Our target was a nucleotidyltransferase domain-containing protein from Streptococcus.

Its sequence: MDKDSIIIEAMAGIELSLTMEKNAREKYKAIYNYIESKGLEYDFIPQGSFLIGTAIRPFRGDKDGNYDLDVLTISRSLKTMITPGEVKNKLGDCLKDNQIYANKLETEDENCWTLQYAEVSDGIGFALDLVPAVNEVVDNLIPYNDKIVFITQKSNNSYDWRRSNSLGFGDWFLDINKNFLTTELMERQSRSLIENHYYATIDDIPKYAYKTNLQRAIQFVKRHRDMFFSKNNGNKPSTILVTALITDSVKTTPFLSISDIISQFVKDFQSDSISIKKKSKVTNPVDSFDNLADGMTSRDWQAINDWIVKLGELINSTNERNIKLSLQRNINPKAFGDLSKITTKNIVPVKPWRAVID

The starting minibinder: SKKEEAKKAYEKLYKKLRKLKKNGASSDDLQKAAAKEDKSKFPYPKLVMEAFLMYFRKAKADGKLDDDMLQVFRAAFLFLQKLFE

Predicted complex (target, then binder):
């Protein structure tokens, strides 16, 4: 079995299930309809991992954690005609006015209203993050800047605007990702569209039938990060930082396999050890004013370097049994069954590892 | 028939993109050109996608999927996906 096939097998248990995706879409639709029924004029637009098709089951402590859907809730009011407090509190008050949603609301967060849903039958819960925002009319001479919004930010009892280009980041990623369509991926996706009686999105949440090698590499690295930092001290790097670095490493090489994308990311991260140790700025590819590494200390960077070393050890391994063991420990504890039953007899040598090229 | 209309619509798109590639268009140029196509010219998305898949499989079976052909098929596919959104 080639390395990419083994990686894909391990990842099957860490992706969101069809049931989890359906649940997120149902909750999204229900709350949109409720808010609209109350006469509030907000546009809902998914952002983050659901937008770009890189969602995973998070890992926290010793088990899978709750998964989240992140939604911009954009008021149709002009930025000059409404305060950030009004935008955030109109939405919050509307949610509190419904007993079902009031019971699910967390304490008001800095940038969002969060609704917690329990999934008793799966043991994994769901959170819906509603991020209040406004549009601003800007001259669109800069690529990917046509979707910049101003989100609300609460600090103490004060509300401010904060600039956000999460949708532009999505556009940037998806423009690169489309070049990762392989022959077999195009065939599988086209067949799915032909056979699916209802493929059109009934909500704004994109559907990703059959993911690219880039999307899968990002999912793998995010899961490895989650599990590494659950076991080790240090602050884990943000998903947007990791996504930007991986994508930037391979944007001109769309023919790479999943394992080769990860290997290239590791190489690029390590190729300038002085830069890694002194790294103080990682500019957002769609926002020159945004440092994705803002607030990170030299201790934070050391923890990230330690993580990348372990990621590199996994991805560069050439022994199939050792790779499977490492994937159990660092990606999916339930993958490959019980590998401890392999005897100490050296009767059959382990087959050599072989890279897959699409 | 609807099937013939869909096949003809796909063939027009394919020939346009193939000509652009022959004239030196990059993969990005092909994708941009395809993205500008008028969706109303493609009223039967499933039948157009069936035409795409038929020609794609034929090119694969005939050993004719070089890098230039893959770029043409990819640009067409990305546009045709939008018919289902």
């Amino acid at each position: 079995m080639d390395k990419d096939s083994i990686i894909i097998e391990a990842m099957a248990g860490i992706e969101l299930s069809l049931t989890m995706e359906k649940n997120a879409r149902e909750k999204y639709k229900a709350i949109y309809n409720y808010i609209e029924s109350k006469g509030l004029e907000y546009d809902f637009i998914p952002q983050g991992s659901f937008l770009i098709g890189t969602a995973i089951r998070p890992f926290r402590g010793d088990k899978d954690g709750n998964y989240d859907l992140d939604v911009l809730t954009i008021s149709r009011s002009l930025k000059t005609m409404i305060t950030p407090g009004e935008v955030k509190n109109k939405l919050g008050d509307c949610l509190k006015d419904n007993q079902i949603y009031a019971n699910k609301l967390e304490t008001e967060d800095e940038n969002c209203w969060t609704l917690q849903y329990a999934e008793v039958s799966d043991g994994i819960g769901f959170a819906l993050d509603l991020v209040p925002a406004v549009n601003e009319v800007v001259d669109n001479l800069i690529p990917y800047n046509d979707k910049i919004v101003f989100i609300t930010q609460k600090s103490n009892n004060s509300y401010d605007w904060r600039r956000s280009n999460s949708l532009g980041f999505g556009d940037w990623f998806l423009d690169i990702n489309k070049n990762f369509l392989t022959t077999e991926l195009m065939e599988r996706q086209s067949r799915s569209l032909i056979e699916n009686h209802y493929y059109a999105t009934i909500d704004d949440i994109p559907k990703y039938a059959y993911k690219t090698n880039l999307q899968r590499a990002i999912q793998f690295v995010k899961r490895h990060r989650d599990m590494f930092f659950s076991k080790n001290n240090g602050n884990k790097p943000s998903t947007i930082l990791v996504t930007a670095l991986i994508t930037d490493s391979v944007k001109t090489t769309p023919f790479l396999s999943i394992s080769d994308i990860i290997s290239q990311f590791v190489k690029d991260f390590q190729s300038d050890s002085i830069s890694i140790k002194k790294k103080s700025k990682v500019t957002n590819p769609v926002d020159s004013f945004d440092n994705l590494a803002d607030g990170m200390t030299s201790r934070d960077w050391q923890a990230i370097n330690d993580w990348i070393v372990k990621l590199g050890e996994l991805i560069n391994s050439t022994n199939e049994r050792n790779i499977k063991l490492s994937l159990q420990r660092n990606i999916n504890p339930k993958a490959f069954g019980d590998l401890s039953k392999i005897t100490t007899k050296n009767i059959v040598p382990v087959k050599p590892w072989r890279a897959v090229i699409d | 028939s609807k099937k013939e209309e869909a096949k003809k619509a796909y063939e027009k798109l394919y020939k346009k993109l193939r000509k652009l590639k022959k004239n030196g268009a990059s993969s990005d140029d092909l994708q941009k050109a395809a993205a500008k196509e008028d969706k109303s010219k493609f009223p039967y998305p499933k039948l157009v996608m069936e035409a795409f898949l038929m020609y794609f499989r034929k090119a694969k079976a005939d050993g004719k999927l070089d890098d230039d052909m893959l770029q043409v098929f990819r640009a067409a596919f990305l546009f045709l996906q939008k018919l289902f959104e």

Every structure and binding outcome here came from computation rather than experiment.

The first step was D28E/M49L. The binder's D28 had no lasting contact with the target, while its M49, on helix 3, lay against the target's S190 and I194. With these replacements, predicted binding held about steady, and the starting design remained the incumbent, our best so far. L49 also reached the target's L193, but the binder's F52 and L53 each lost some packing, perhaps cancelling the gain.

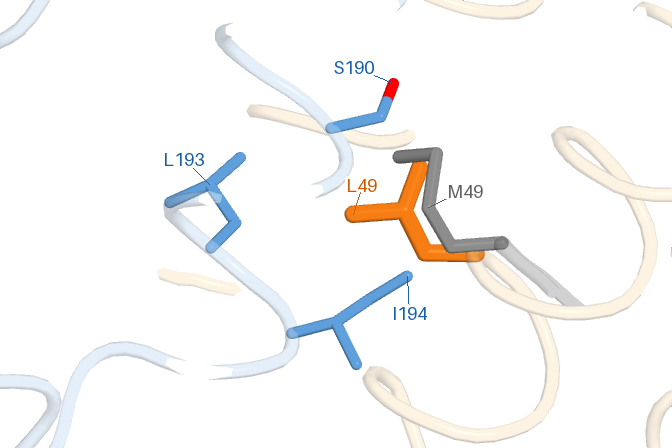
M49L beside target S190, L193 and I194, with the old side chain gray, the new one orange and target residues blue. Here and below, any dashes link polar atoms that lie close in one sampled model; a bond that most other predictions lack is treated as absent in the text.

Next came F77E, on helix 4, where the phenyl ring sat among the target's L181, M186, Q189 and S190. Carrying F77E, the binder was predicted to attach far less firmly, and the incumbent stayed. The variant could not be placed reliably on the target. Most likely, a charged carboxylate was a poor substitute for a ring in that partly greasy spot.

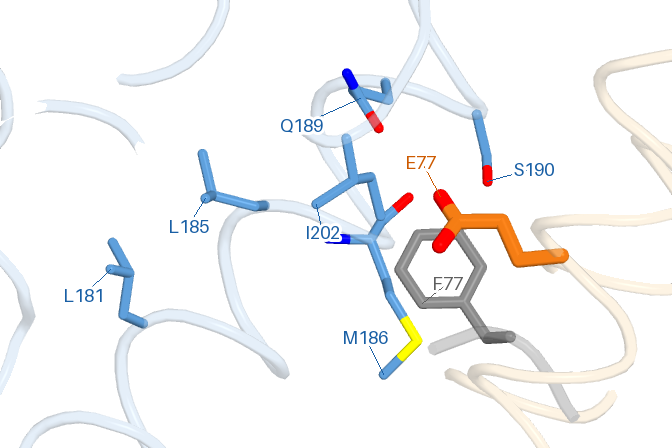
F77E among target L181, M186, Q189 and S190.

D28S/R74Y changed the binder's idle D28 along with R74, on helix 4, which hydrogen-bonded to the backbone of target L181 and leaned on M186. For this variant, modelled binding deteriorated sharply, and it was dropped. No dependable bound arrangement emerged. A rigid ring may have fitted badly where a flexible chain had been, though neither replacement was tested alone.

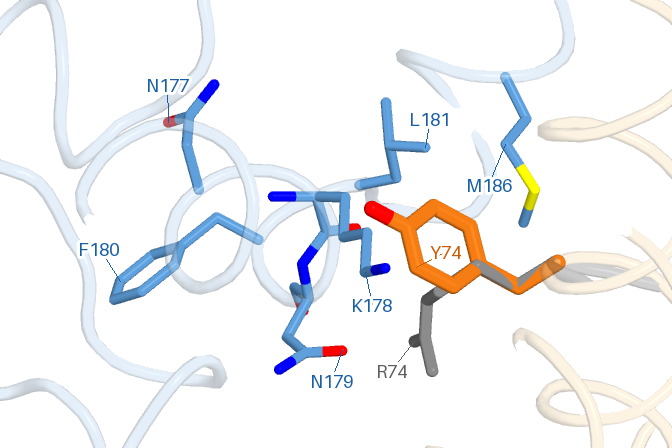
R74Y near target K178, L181 and M186, with the variant laid onto the earlier design's pose.

Then we looked at Q31S, on helix 2, where the glutamine hydrogen-bonded to target K178. The predicted call was enhanced binding, and this became the incumbent. S31 rested against K178, and the binder's D28 now formed a salt bridge with that lysine, despite coming near the target's D175. Binder L53 also gained contact with target S190. The shorter side chain plausibly made room for the charge pair.

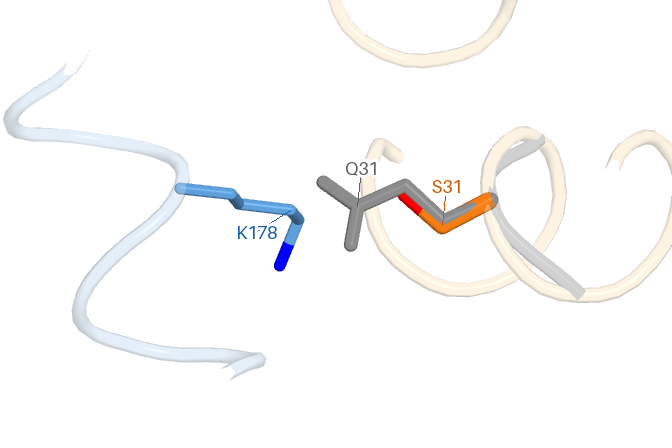
Q31S beside target K178, with the old binder laid onto the new pose.

R57D reversed a charge on helix 3. The arginine had lain against target E187 in a salt bridge, close to the target's positive R191. The variant bound worse, by prediction, and was set aside. D57 paired with R191 but faced like charge at E187. I would infer that the long arginine's pairing and packing were worth more.

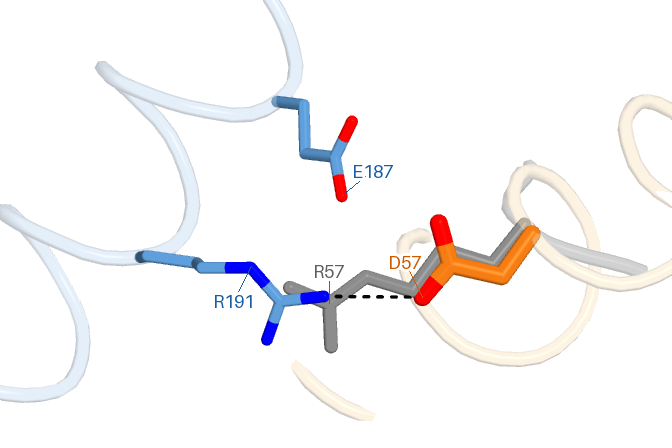
R57D with target E187 and R191.

R74K/F84E altered helix 4. In the incumbent, R74 bonded to the target backbone at K178, N179 and L181, and F84 covered target L193 and Y199. With this pair, computed binding weakened, so neither was kept. K74 preserved much of the backbone bonding, while E84 shifted to target I202 and the backbone of D203. Losing the ring's hydrophobic contact seemed the likelier cause, although the effects were not separated.

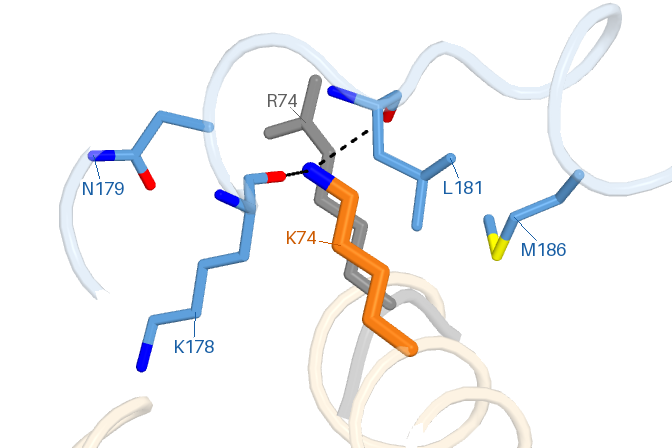
R74K with target K178, N179, L181 and M186.

The following step was F52W/E85Q. On helix 3, F52 only grazed target S190, and E85, at the binder's tail, rested on target P206. Carrying both replacements, the binder was expected to attach far more firmly, and it took over as incumbent, with S31 retained.

W52 spread across target M186 and S190, and Q85 stayed on P206. Elsewhere, binder M49 reached target L193, and binder F84 gained target A200 plus a backbone-to-backbone hydrogen bond with D203. The larger ring might have filled a gap, or removing a negative charge might have let the tail settle near the acidic D203. This step could not tell us which.

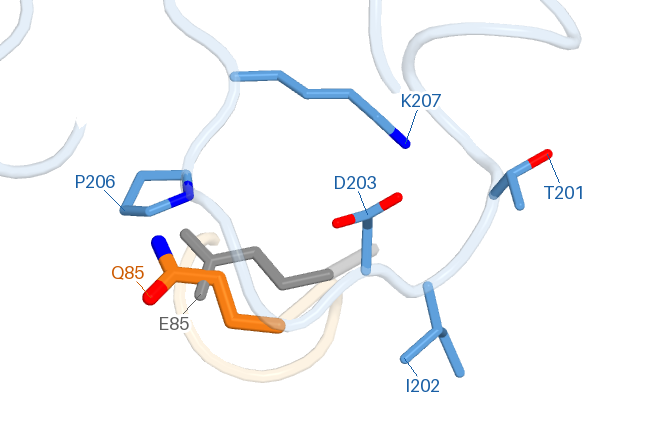
E85Q near target I202, D203, P206 and K207.

That brought us to F56Y/F84I. F56, on helix 3, touched target T183 and M186, while F84 held target L193, A200 and the D203 backbone. For this variant, predicted binding fell steeply, and the incumbent stood. Y56 bonded to the T183 backbone but left M186, and I84 kept only L193. Both positions gave up nonpolar contact, so either could have been responsible.

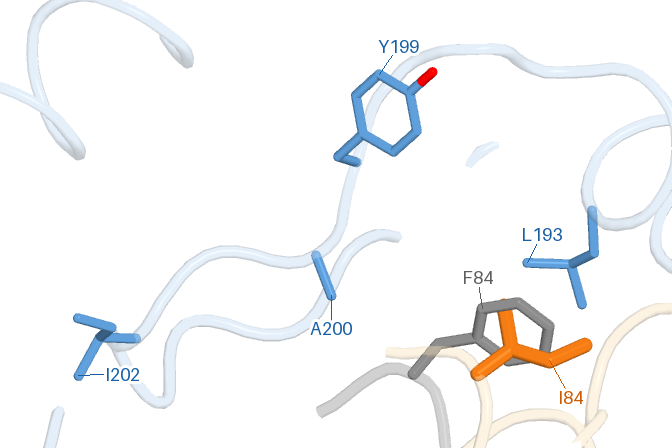
F84I with target L193, Y199, A200 and I202.

We then looked at R57K/F77H, which replaced the arginine paired with target E187 and the ring lying between target L181, M186, Q189 and S190. The prediction was greatly reduced binding, and the variant was discarded. K57 lost the salt bridge yet remained near target R191. H77 hydrogen-bonded to Q189 and S190 but let go of L181. Apparently the new polar bonds could not repay the combined losses.

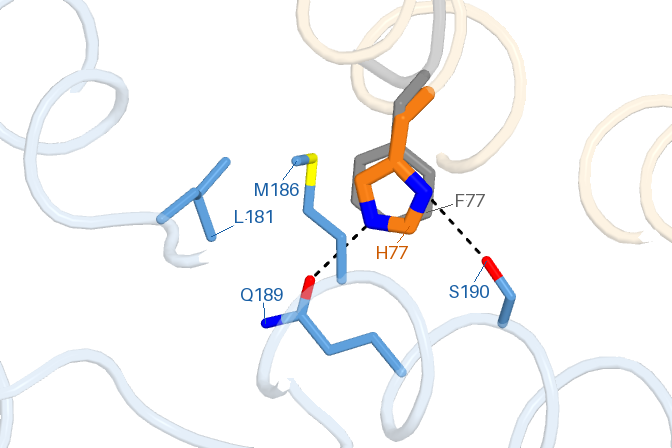
F77H among target L181, M186, Q189 and S190.

R74Q/L80I returned to helix 4, where R74 now lay against target L181 and M186, and L80 had no regular partner on the target. The variant bound about equally, as modelled, leaving the incumbent in place. Q74 kept M186 and bonded to the backbone of target K178, while I80 stayed uninvolved. So position 74 seemed not to need a positive charge.

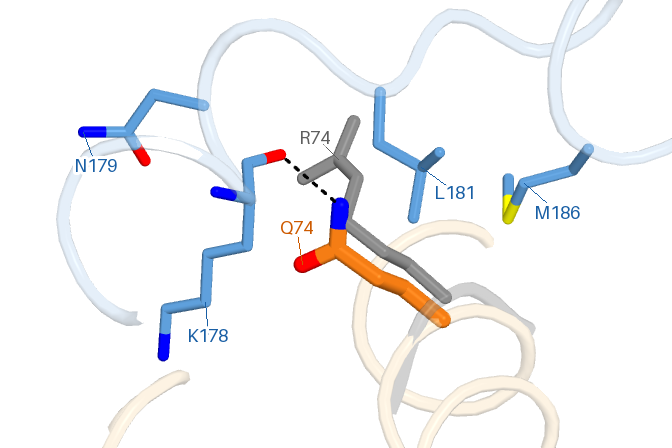
R74Q with target K178, N179, L181 and M186.

Further along that helix came Q81H/F84W. Q81 had hydrogen-bonded to target Q189, and F84 had occupied its site by target L193, A200 and D203. With these replacements, predicted binding weakened greatly, and both were dropped. H81 turned to target L193 and the K207 backbone. W84 touched a broad stretch of the target, including I194, Y198 and Y199, but the bonds to Q189 and D203 were gone. Those may have mattered, though the contacts alone did not explain so large a fall.

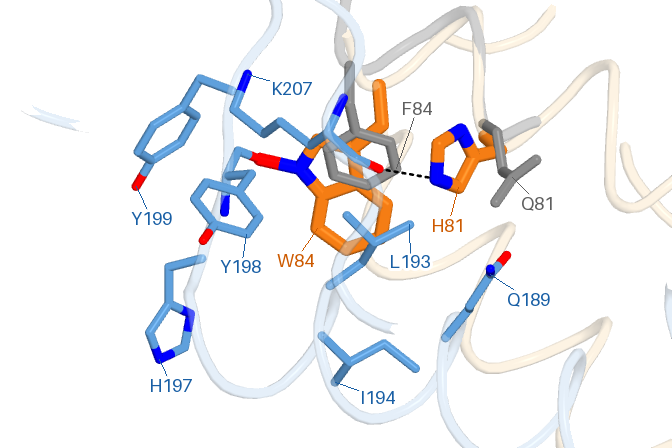
Q81H/F84W with target Q189, L193, I194, Y198, Y199 and K207.

W52F/R74Q restored phenylalanine where the binder's W52 met target M186 and S190, and again replaced the arginine lying on target L181 and M186. Carrying this pair, the binder was computed to attach about as firmly, and the incumbent remained. F52 touched just S190, and Q74 bonded to the target backbone at K178 and L181. Since Q74 had looked neutral before, the tryptophan appeared dispensable. That pointed indirectly to E85Q for the earlier gain, though it was never tried alone.

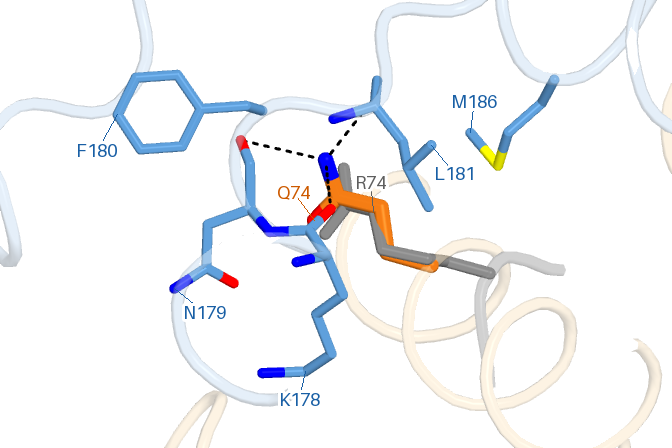
R74Q beside target K178, N179, F180, L181 and M186.

Next was S31Q/F84S. The binder's S31 only brushed target K178, whereas F84 was seated against target L193 and A200. For this variant, expected binding deteriorated badly, and it was not kept. Q31 bonded to K178 again, and the salt bridge from binder D28 vanished, mirroring what we saw with Q31S. S84 made only glancing contact with target L193 and K207. Both replacements plausibly contributed.

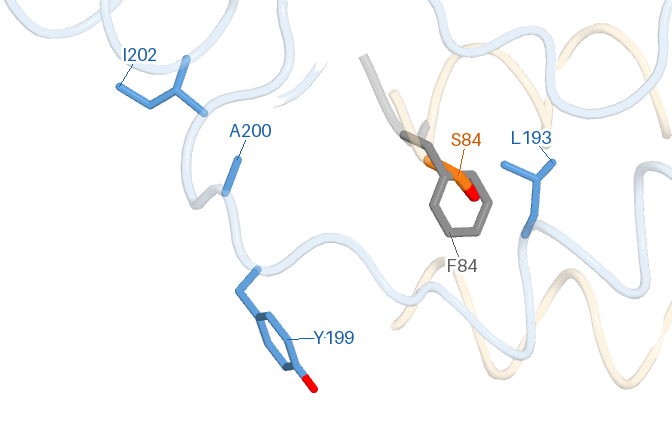
F84S with target L193, Y199, A200 and I202.

We also looked at K46N/F77W. K46, on helix 3, stretched over target I194 and A200, and F77 still sat among target L181, M186, Q189 and S190. The predicted call was reduced binding, so the incumbent held. N46 scarcely reached the target. W77 kept most of the ring's packing and added hydrogen bonds, but binder F56 lost M186. Perhaps the indole crowded its neighbour, or the asparagine was too short.

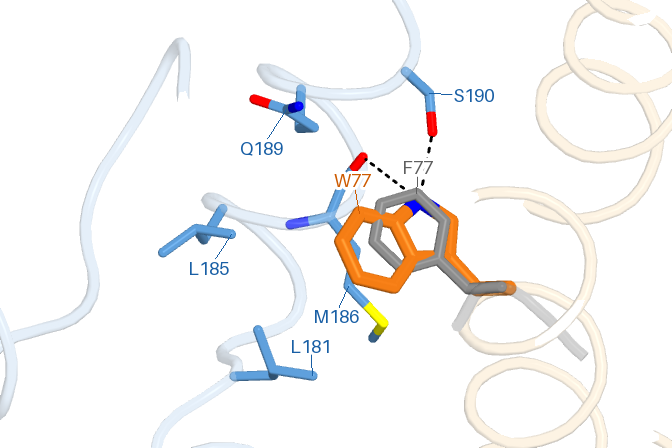
F77W among target L181, L185, M186, Q189 and S190.

E50M replaced a helix 3 glutamate that rested on target I194. The variant bound about equally, according to the prediction, and was not adopted. M50 touched the same isoleucine and nothing more, suggesting that extra hydrophobicity had little to offer there.

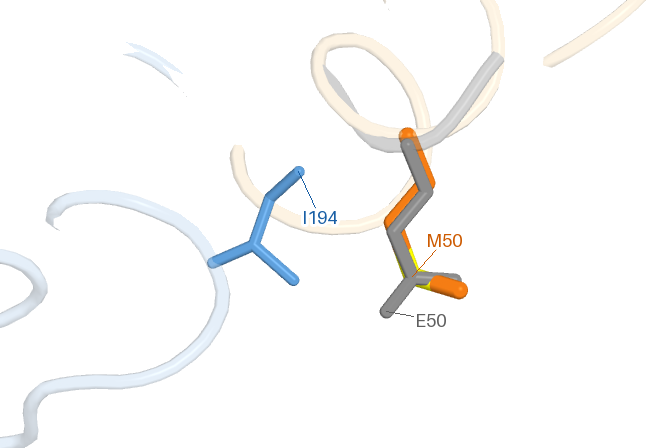
E50M beside target I194.

The best design overall therefore carried Q31S/F52W/E85Q. It was predicted to bind far better than the start, with a confidently modelled interface.

Its sequence: SKKEEAKKAYEKLYKKLRKLKKNGASSDDLSKAAAKEDKSKFPYPKLVMEAWLMYFRKAKADGKLDDDMLQVFRAAFLFLQKLFQ

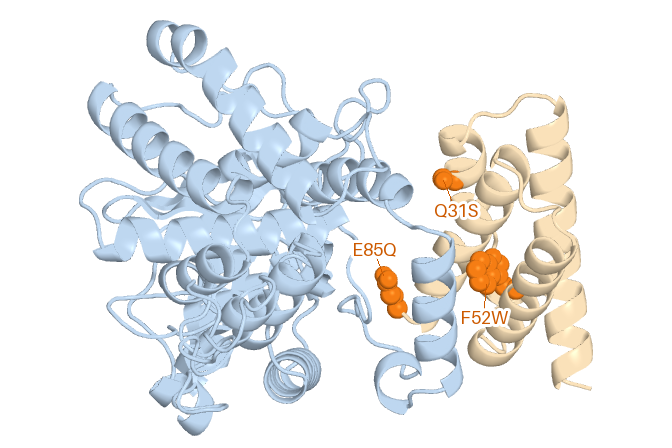
The whole final complex, with the target pale blue, the binder pale orange and the side chains changed by Q31S/F52W/E85Q as orange spheres.

So what did this target want from a binder? The predictions favored a hydrophobic face on helices 3 and 4, with phenylalanine at binder position 77 against target L181 and M186, and another at 84 against target L193 and A200. Binder M49, L53 and F56 filled out that face. Around it, they favored arginine at binder position 57 for target E187, glutamine at 81 for target Q189, a small serine at 31 so that D28 could pair with target K178, and probably a neutral residue at 85.

They tolerated leucine at binder position 49, methionine at 50, phenylalanine or tryptophan at 52, and glutamine at 74. They argued against acids at 57 and 77, and less certainly against tyrosine at 56 or 74. Above all, every variant that replaced the binder's F77 or F84 was predicted to bind worse, even when it made new hydrogen bonds. Most of those carried another replacement too, but I would leave both rings alone.